The surface this antibody covers is mostly helical: a stretch that mixes acidic side chains with tyrosine, methionine and isoleucine, and beside it a small polar patch of aspartate, lysine and serine. It belongs to a bacterial 4-oxalocrotonate tautomerase-like domain-containing protein. Every structure and binding change described here is a computational prediction, not an observation.

The target sequence: MPHISIKHFPKALTQEQKNYLSEMITITIQDVFQCDKSVISIATEAIEQSDWGILVYEPEIEKKQKNLVKKPNY

The starting antibody Fv, numbered sequentially along each chain: VH: QVQLVQSGAEVKKPGASVKVSCKASGYDFNYYKMVWVRQAPGQGLEWMGDLYPNIGLIFYSENFKGRVTMTRDTSTSTVYMELSSLRSEDTAVYYCARGDLASHGIDHWGQGTLVTVSS VL: DIQMTQSPSSLSASVGDRVTITCQASQDIFNELSWYQQKPGKAPKLLIYYADDLADGVPSRFSGSGSGQDYTLTISSLQPEDFATYYCLQGLTRRRTFGQGTKLEIK

This is the structural model for those sequences.
Amino acid sequence: MPHISIKHFPKALTQEQKNYLSEMITITIQDVFQCDKSVISIATEAIEQSDWGILVYEPEIEKKQKNLVKKPNY
Amino acid sequence: QVQLVQSGAEVKKPGASVKVSCKASGYDFNYYKMVWVRQAPGQGLEWMGDLYPNIGLIFYSENFKGRVTMTRDTSTSTVYMELSSLRSEDTAVYYCARGDLASHGIDHWGQGTLVTVSS
Amino acid sequence: DIQMTQSPSSLSASVGDRVTITCQASQDIFNELSWYQQKPGKAPKLLIYYADDLADGVPSRFSGSGSGQDYTLTISSLQPEDFATYYCLQGLTRRRTFGQGTKLEIK
């Protein structure tokens, strides 16, 4: 039952871009977790740049460093 | 308008190779997959493989493993399918087609390329 | 690989008839099924995707239904242009599988 939550600065994504994002992530998750695509969910959430520190950086990056499979250079 | 234009018919001897081209236009080549399907005379449709043009990821049918090679050129929005070690059973119409990444429906098809393998 | 079995392999019908064609998968495919129409000498044409969603420009007399392993294409009132061969395709797995086809002929 993998759930992927993607938080990002505001960006207008076309439906084609969303479809590509969903497909490529789904392929990778299926390979790694050996699961059916029917149990995978993917959500995007736009976070204003001024809120990034409080809503994303502190709670999910800084405080959960051990959970990061890829770390940012900031 | 979406268009997929394939190279022309070919006649080949057993043991030769054939390379069919498919030029895409009218859409963003990188945001759809390209599907190759063949149809022998009087027979049904047979899936050969899927290619994801943006990153070059390919999934081949096991029925063709080792004989089929799919490639793409993103600068010309063109895909290629090469089938080697041809046999008479490879006589078929070869289609390229566009696959939607959300529904996986094959929503646009090329005109088909007849490949005839005869001695 | 997932096996896709269509029934019947052929049928004859008259203009105005209601026709059903079935497709059975060897495992649950979670509505990842599409239907195609092919006329002689022509490339296939997408009719239905996600089991029951009508593709753009396809007449409303075509409909899809089913779930799990069992799927149905229905033509509610046959027209002369509907005589063709119909294929299902599963899109669940990376190695996609067509049904063997159903030929619909004029009676």

The heavy chain covers target residues E16 to I27, while the light chain reaches from I27 and D31 to K37 and S38. Each mutant is built on and compared with the reference, the best design so far.

We begin with N to L at heavy position 54, where the asparagine lies against target Y20 and hydrogen-bonds to it. With this swap, predicted binding is about the same. Leucine loses the bond but still rests on the ring, so nonpolar contact may make up the difference. The starting design remains the reference.

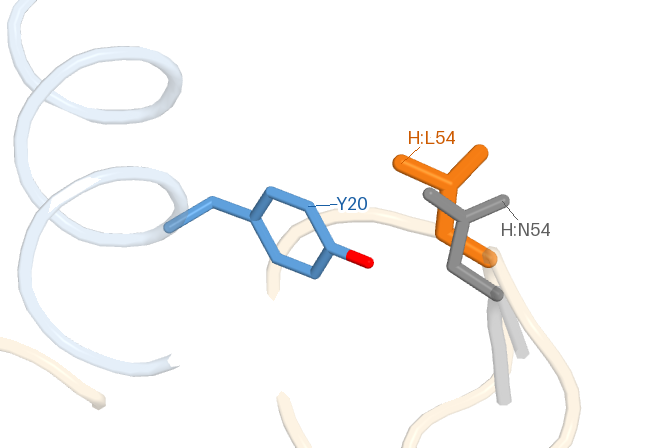
N to L at heavy position 54 near target Y20, with the old side chain gray, the new one orange and target residues blue. Each close-up shows one of several predicted models, with close polar atoms joined by dashes; the text counts only contacts that most of the models share.

The second mutant combines I to N at heavy position 55, which contacts target M24, with F to H at light position 30, which contacts target S38. The complex is predicted to be tighter than with the reference. N55 only grazes Y20 and M24, and H30 keeps the contact with S38. Polar side chains may suit these spots better, but the contacts show no clear gain and neither swap can be credited alone. Both are carried forward.

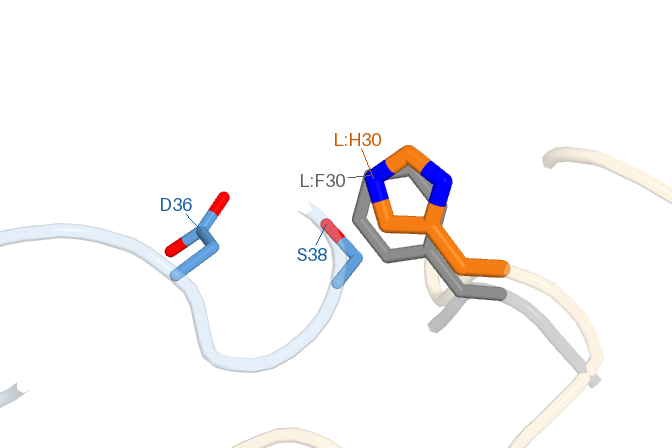
F to H at light position 30, with target D36 and S38.

Next comes L to Y at light position 92, where leucine leans on target K37. The swap is predicted to strengthen binding. Tyrosine lies against both D36 and K37, hydrogen-bonds to D36 and makes a backbone hydrogen bond with K37. In exchange, K37 loses its hydrogen bonds to heavy H104 and light G91, and its close packing with light E32. A broad ring with a polar tip apparently serves this patch well enough to cover the cost. Y92 joins the reference.

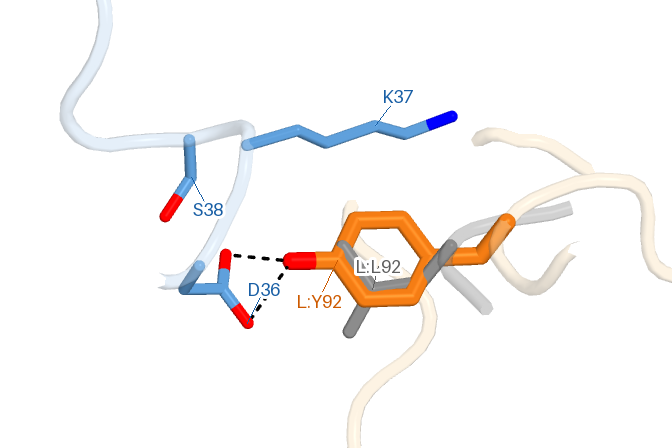
L to Y at light position 92, with target D36, K37 and S38.

N to L at heavy position 54 now returns, paired with R to L at light position 96. The asparagine bonds to target Y20, and the arginine has no lasting target contact. The computed effect is favorable. L54 rests on Y20, neighboring heavy N55 takes over the hydrogen bond, and heavy L57 shifts from I27 to M24. Light L96 also stays clear of the target.

Why does this differ from the first mutant? Position 55 now holds a side chain that can bond to Y20, so the tyrosine may enjoy both kinds of contact. An indirect effect of L96 is also possible. Both swaps are kept.

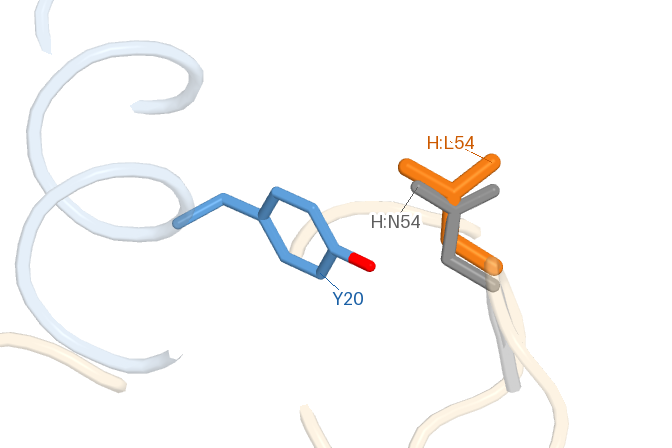
N to L at heavy position 54, with target Y20.

The next mutant makes N to I at heavy position 55 and H to F at light position 30, replacing the partners of target Y20 and S38 with the original residues. It is predicted to bind less tightly. I55 merely brushes Y20 and M24, heavy L57 loses M24, and F30 still meets S38. The missing hydrogen bond to Y20 is a plausible cause, though the light swap may contribute. The reference stands.

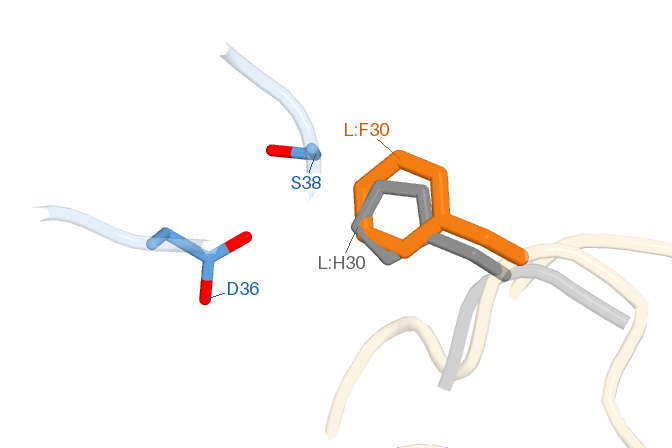
H to F at light position 30, with target D36 and S38.

S to T at heavy position 103 alters a residue with no stable target contact. Predicted affinity is essentially flat. Threonine makes no such contact either, so its extra methyl group presumably has nothing to engage. Serine stays.

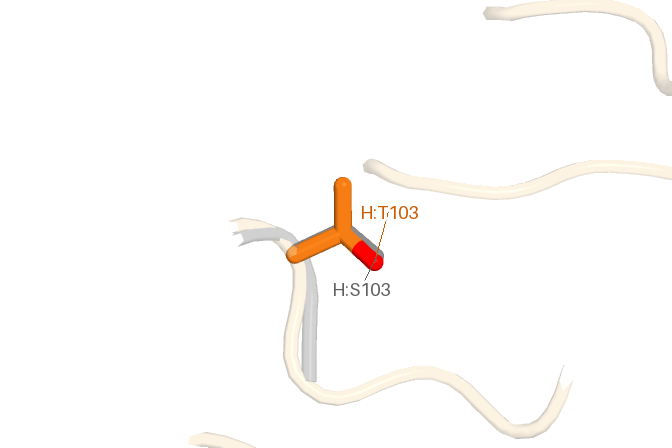
S to T at heavy position 103, with no target residue near enough to draw.

Y to F at heavy position 52 changes a residue that sits against target E23 and M24 and hydrogen-bonds to E23. With this swap, computed binding is reduced. Phenylalanine keeps both ring contacts but cannot make the bond, and heavy L101 also loses touch with E23. Because only a hydroxyl is removed, this is good evidence that its bond to the carboxylate matters. Y52 is retained.

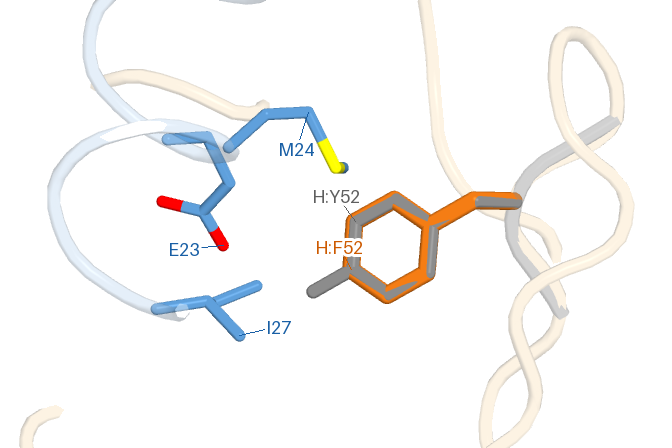
Y to F at heavy position 52, with target E23, M24 and I27.

Two light-chain swaps follow: H to F at position 30, beside target S38, and Y to V at position 92. In the reference, Y92 holds D36 and K37 and also bonds to the backbone of S38. The modelled complex is much looser. F30 still contacts S38, but V92 keeps only its contact with K37, which regains a backbone bond with light G91. Valine's short, nonpolar side chain probably explains much of the drop, although it is not tested alone. Neither swap is kept.

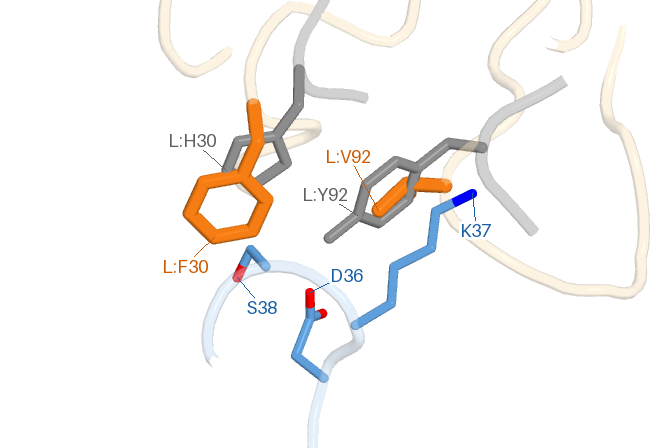
Y to V at light position 92 and H to F at light position 30, with target D36, K37 and S38.

On the heavy chain, D to T at position 28 removes a negative charge near target E16, and L to N at position 54 replaces the leucine on Y20. Together they are expected to weaken binding. T28 hardly reaches E16. N54 bonds to Y20 again, while N55 loses its bond and L57 slides from M24 back to I27. Any relief of charge repulsion seems too small to offset this rearrangement, though the two effects cannot be separated. The reference is unchanged.

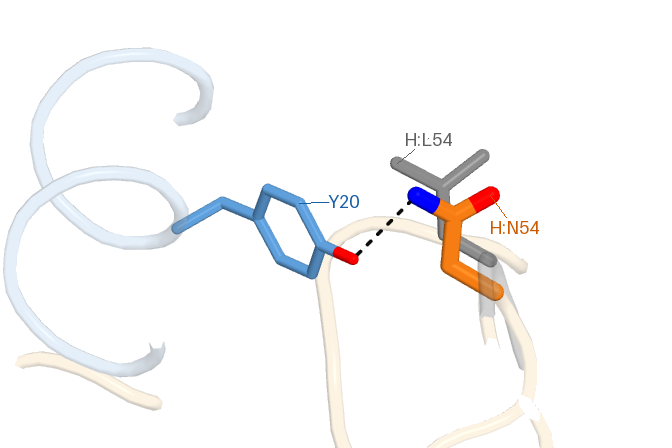
L to N at heavy position 54, with target Y20.

Now take Y to G at light position 92 with R to K at light position 94. The tyrosine spans target D36 to S38, and the arginine forms a salt bridge with D31 and a hydrogen bond to the backbone of I27. The modelled effect is unfavorable. G92 only skims Q30 and K37, and K94 keeps the salt bridge but not the hydrogen bond. Light H30 picks up D36 and G91 bonds to K37, but light E32 loses its salt bridge to K37. The missing ring is a likely culprit, and the pair is dropped.

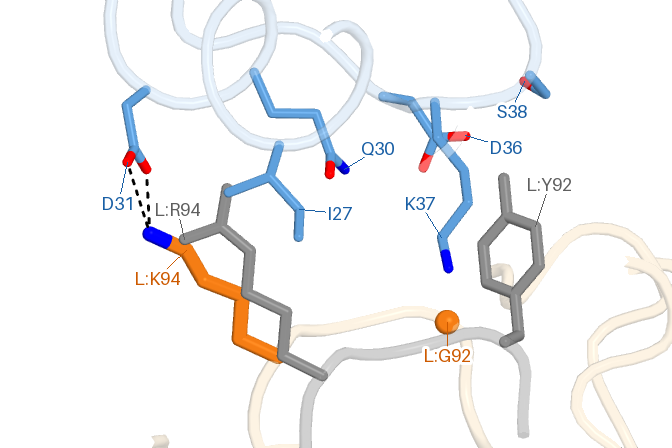
Y to G at light position 92 and R to K at light position 94, with target I27, Q30, D31, D36, K37 and S38.

N to R at heavy position 55 and L to I at heavy position 57 replace the hydrogen-bond partner of target Y20 and a residue resting on M24. The mutant is expected to hold the target less tightly. Both new side chains make only glancing contact with those residues. Shape appears to count here: arginine can donate hydrogen bonds but may be too long, and isoleucine branches closer to the backbone than leucine. Neither is adopted.

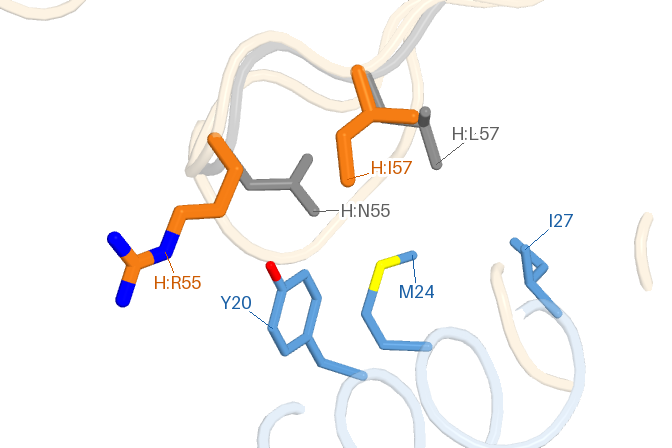
N to R at heavy position 55 and L to I at heavy position 57, with target Y20, M24 and I27.

Another heavy-chain pair is N to V at position 30, which just brushes target Y20, and L to A at position 54, which lies against it. Predicted affinity goes down. V30 remains marginal and A54 still touches Y20, but N55 loses its bond and L57 leaves M24 for I27. New contacts of heavy Y52 with I27 and heavy H104 with E23 evidently do not compensate. Since similar losses accompany asparagine at 54, leucine may help position its neighbors. The reference stays.

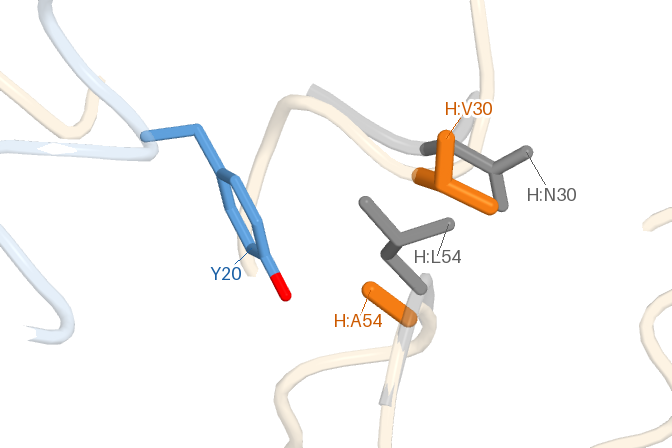
L to A at heavy position 54 and N to V at heavy position 30, with target Y20.

R to S at light position 94 replaces the arginine that bridges to target D31 and bonds to the I27 backbone. Predicted binding is maintained. Serine makes no lasting contact, so the contacts alone do not explain the result. An exposed salt bridge can be worth little because water competes for both charges, and that may apply here. R94 remains.

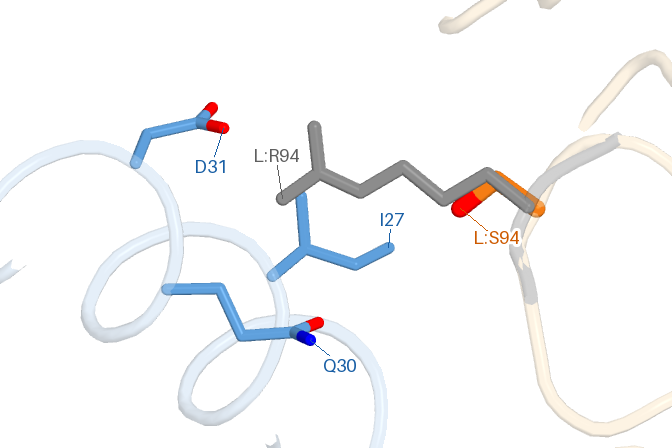
R to S at light position 94, with target I27, Q30 and D31.

Y to G at light position 92 is then tried alone, removing the side chain that covers target D36 and K37. The complex is expected to be looser than with the reference. Glycine scarcely meets K37, and renewed contacts from light E32 and G91 to that lysine apparently fall short. This isolates the value of Y92 and suggests that its loss is enough to explain the earlier pairing with K94. The tyrosine stays.

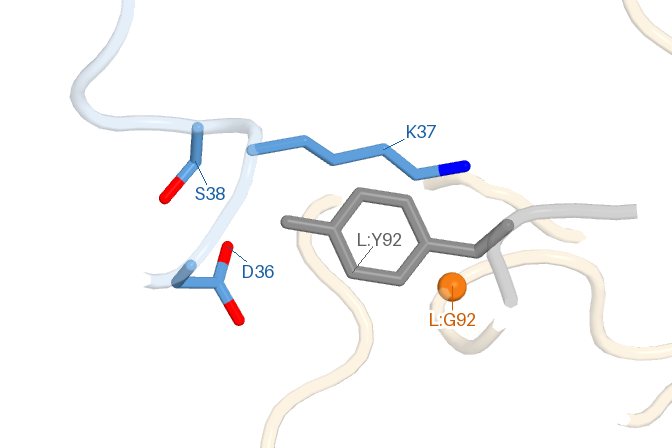
Y to G at light position 92, with target D36, K37 and S38.

A to V at heavy position 102, which lightly touches target N19, is combined with Y to V at light position 92, the partner of D36 to S38. The pair is predicted to weaken binding greatly. V102 settles against N19, but V92 only grazes K37. Light E32 moves against K37, and heavy Y32 loses its packing with E16. Both mutants containing V92 fare very poorly, which points to that swap, though the contacts do not explain why they fall further than those with glycine. The pair is not kept.

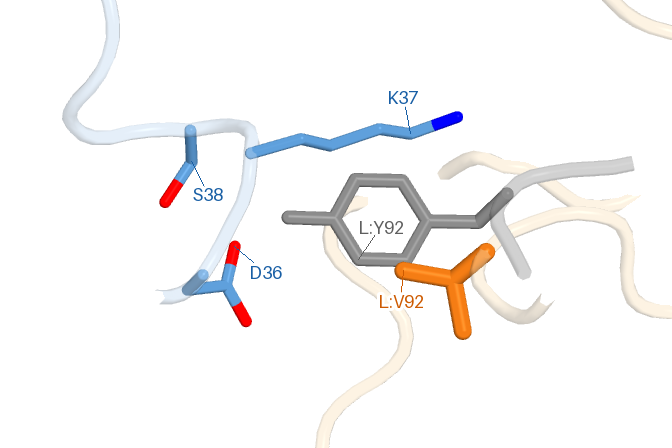
Y to V at light position 92, with target D36, K37 and S38.

The best design is therefore the fourth mutant, with a confidently modelled interface and predicted binding far better than the start. It carries N to L at heavy 54, I to N at heavy 55, F to H at light 30, L to Y at light 92 and R to L at light 96.

Its sequence: VH: QVQLVQSGAEVKKPGASVKVSCKASGYDFNYYKMVWVRQAPGQGLEWMGDLYPLNGLIFYSENFKGRVTMTRDTSTSTVYMELSSLRSEDTAVYYCARGDLASHGIDHWGQGTLVTVSS VL: DIQMTQSPSSLSASVGDRVTITCQASQDIHNELSWYQQKPGKAPKLLIYYADDLADGVPSRFSGSGSGQDYTLTISSLQPEDFATYYCLQGYTRRLTFGQGTKLEIK

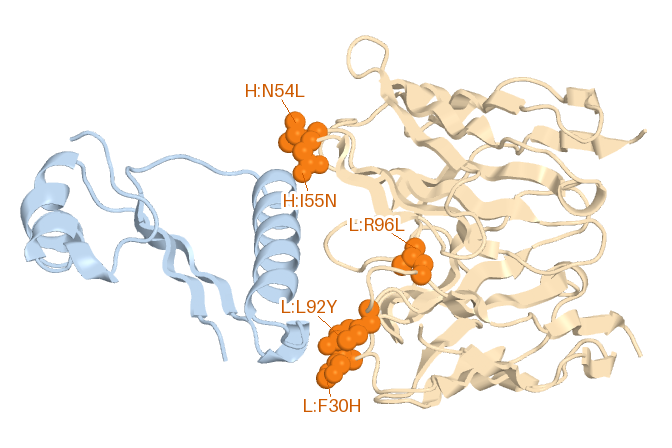
The final complex, with the target pale blue, the antibody pale orange and side chains that differ from the start as orange spheres.

What the predictions favor most clearly for this target is a pair of tyrosines, each supplying a ring for contact and a hydroxyl for an acidic partner: light 92 at target D36 and K37, and heavy 52 at E23 and M24. On evidence from combined swaps, they also favor leucine at heavy 54 against Y20, a short hydrogen-bonding asparagine at heavy 55, leucine at heavy 57 against M24, and histidine at light 30 beside S38. Heavy Y31, Y32, F59, L101 and H104 and light E32 complete the interface but are untested. Light 94 tolerates losing its salt bridge, and heavy 103 accepts threonine. The changes to avoid are shrinking light 92, removing the hydroxyl at heavy 52, and disturbing the arrangement of heavy 54, 55 and 57 around Y20 and M24.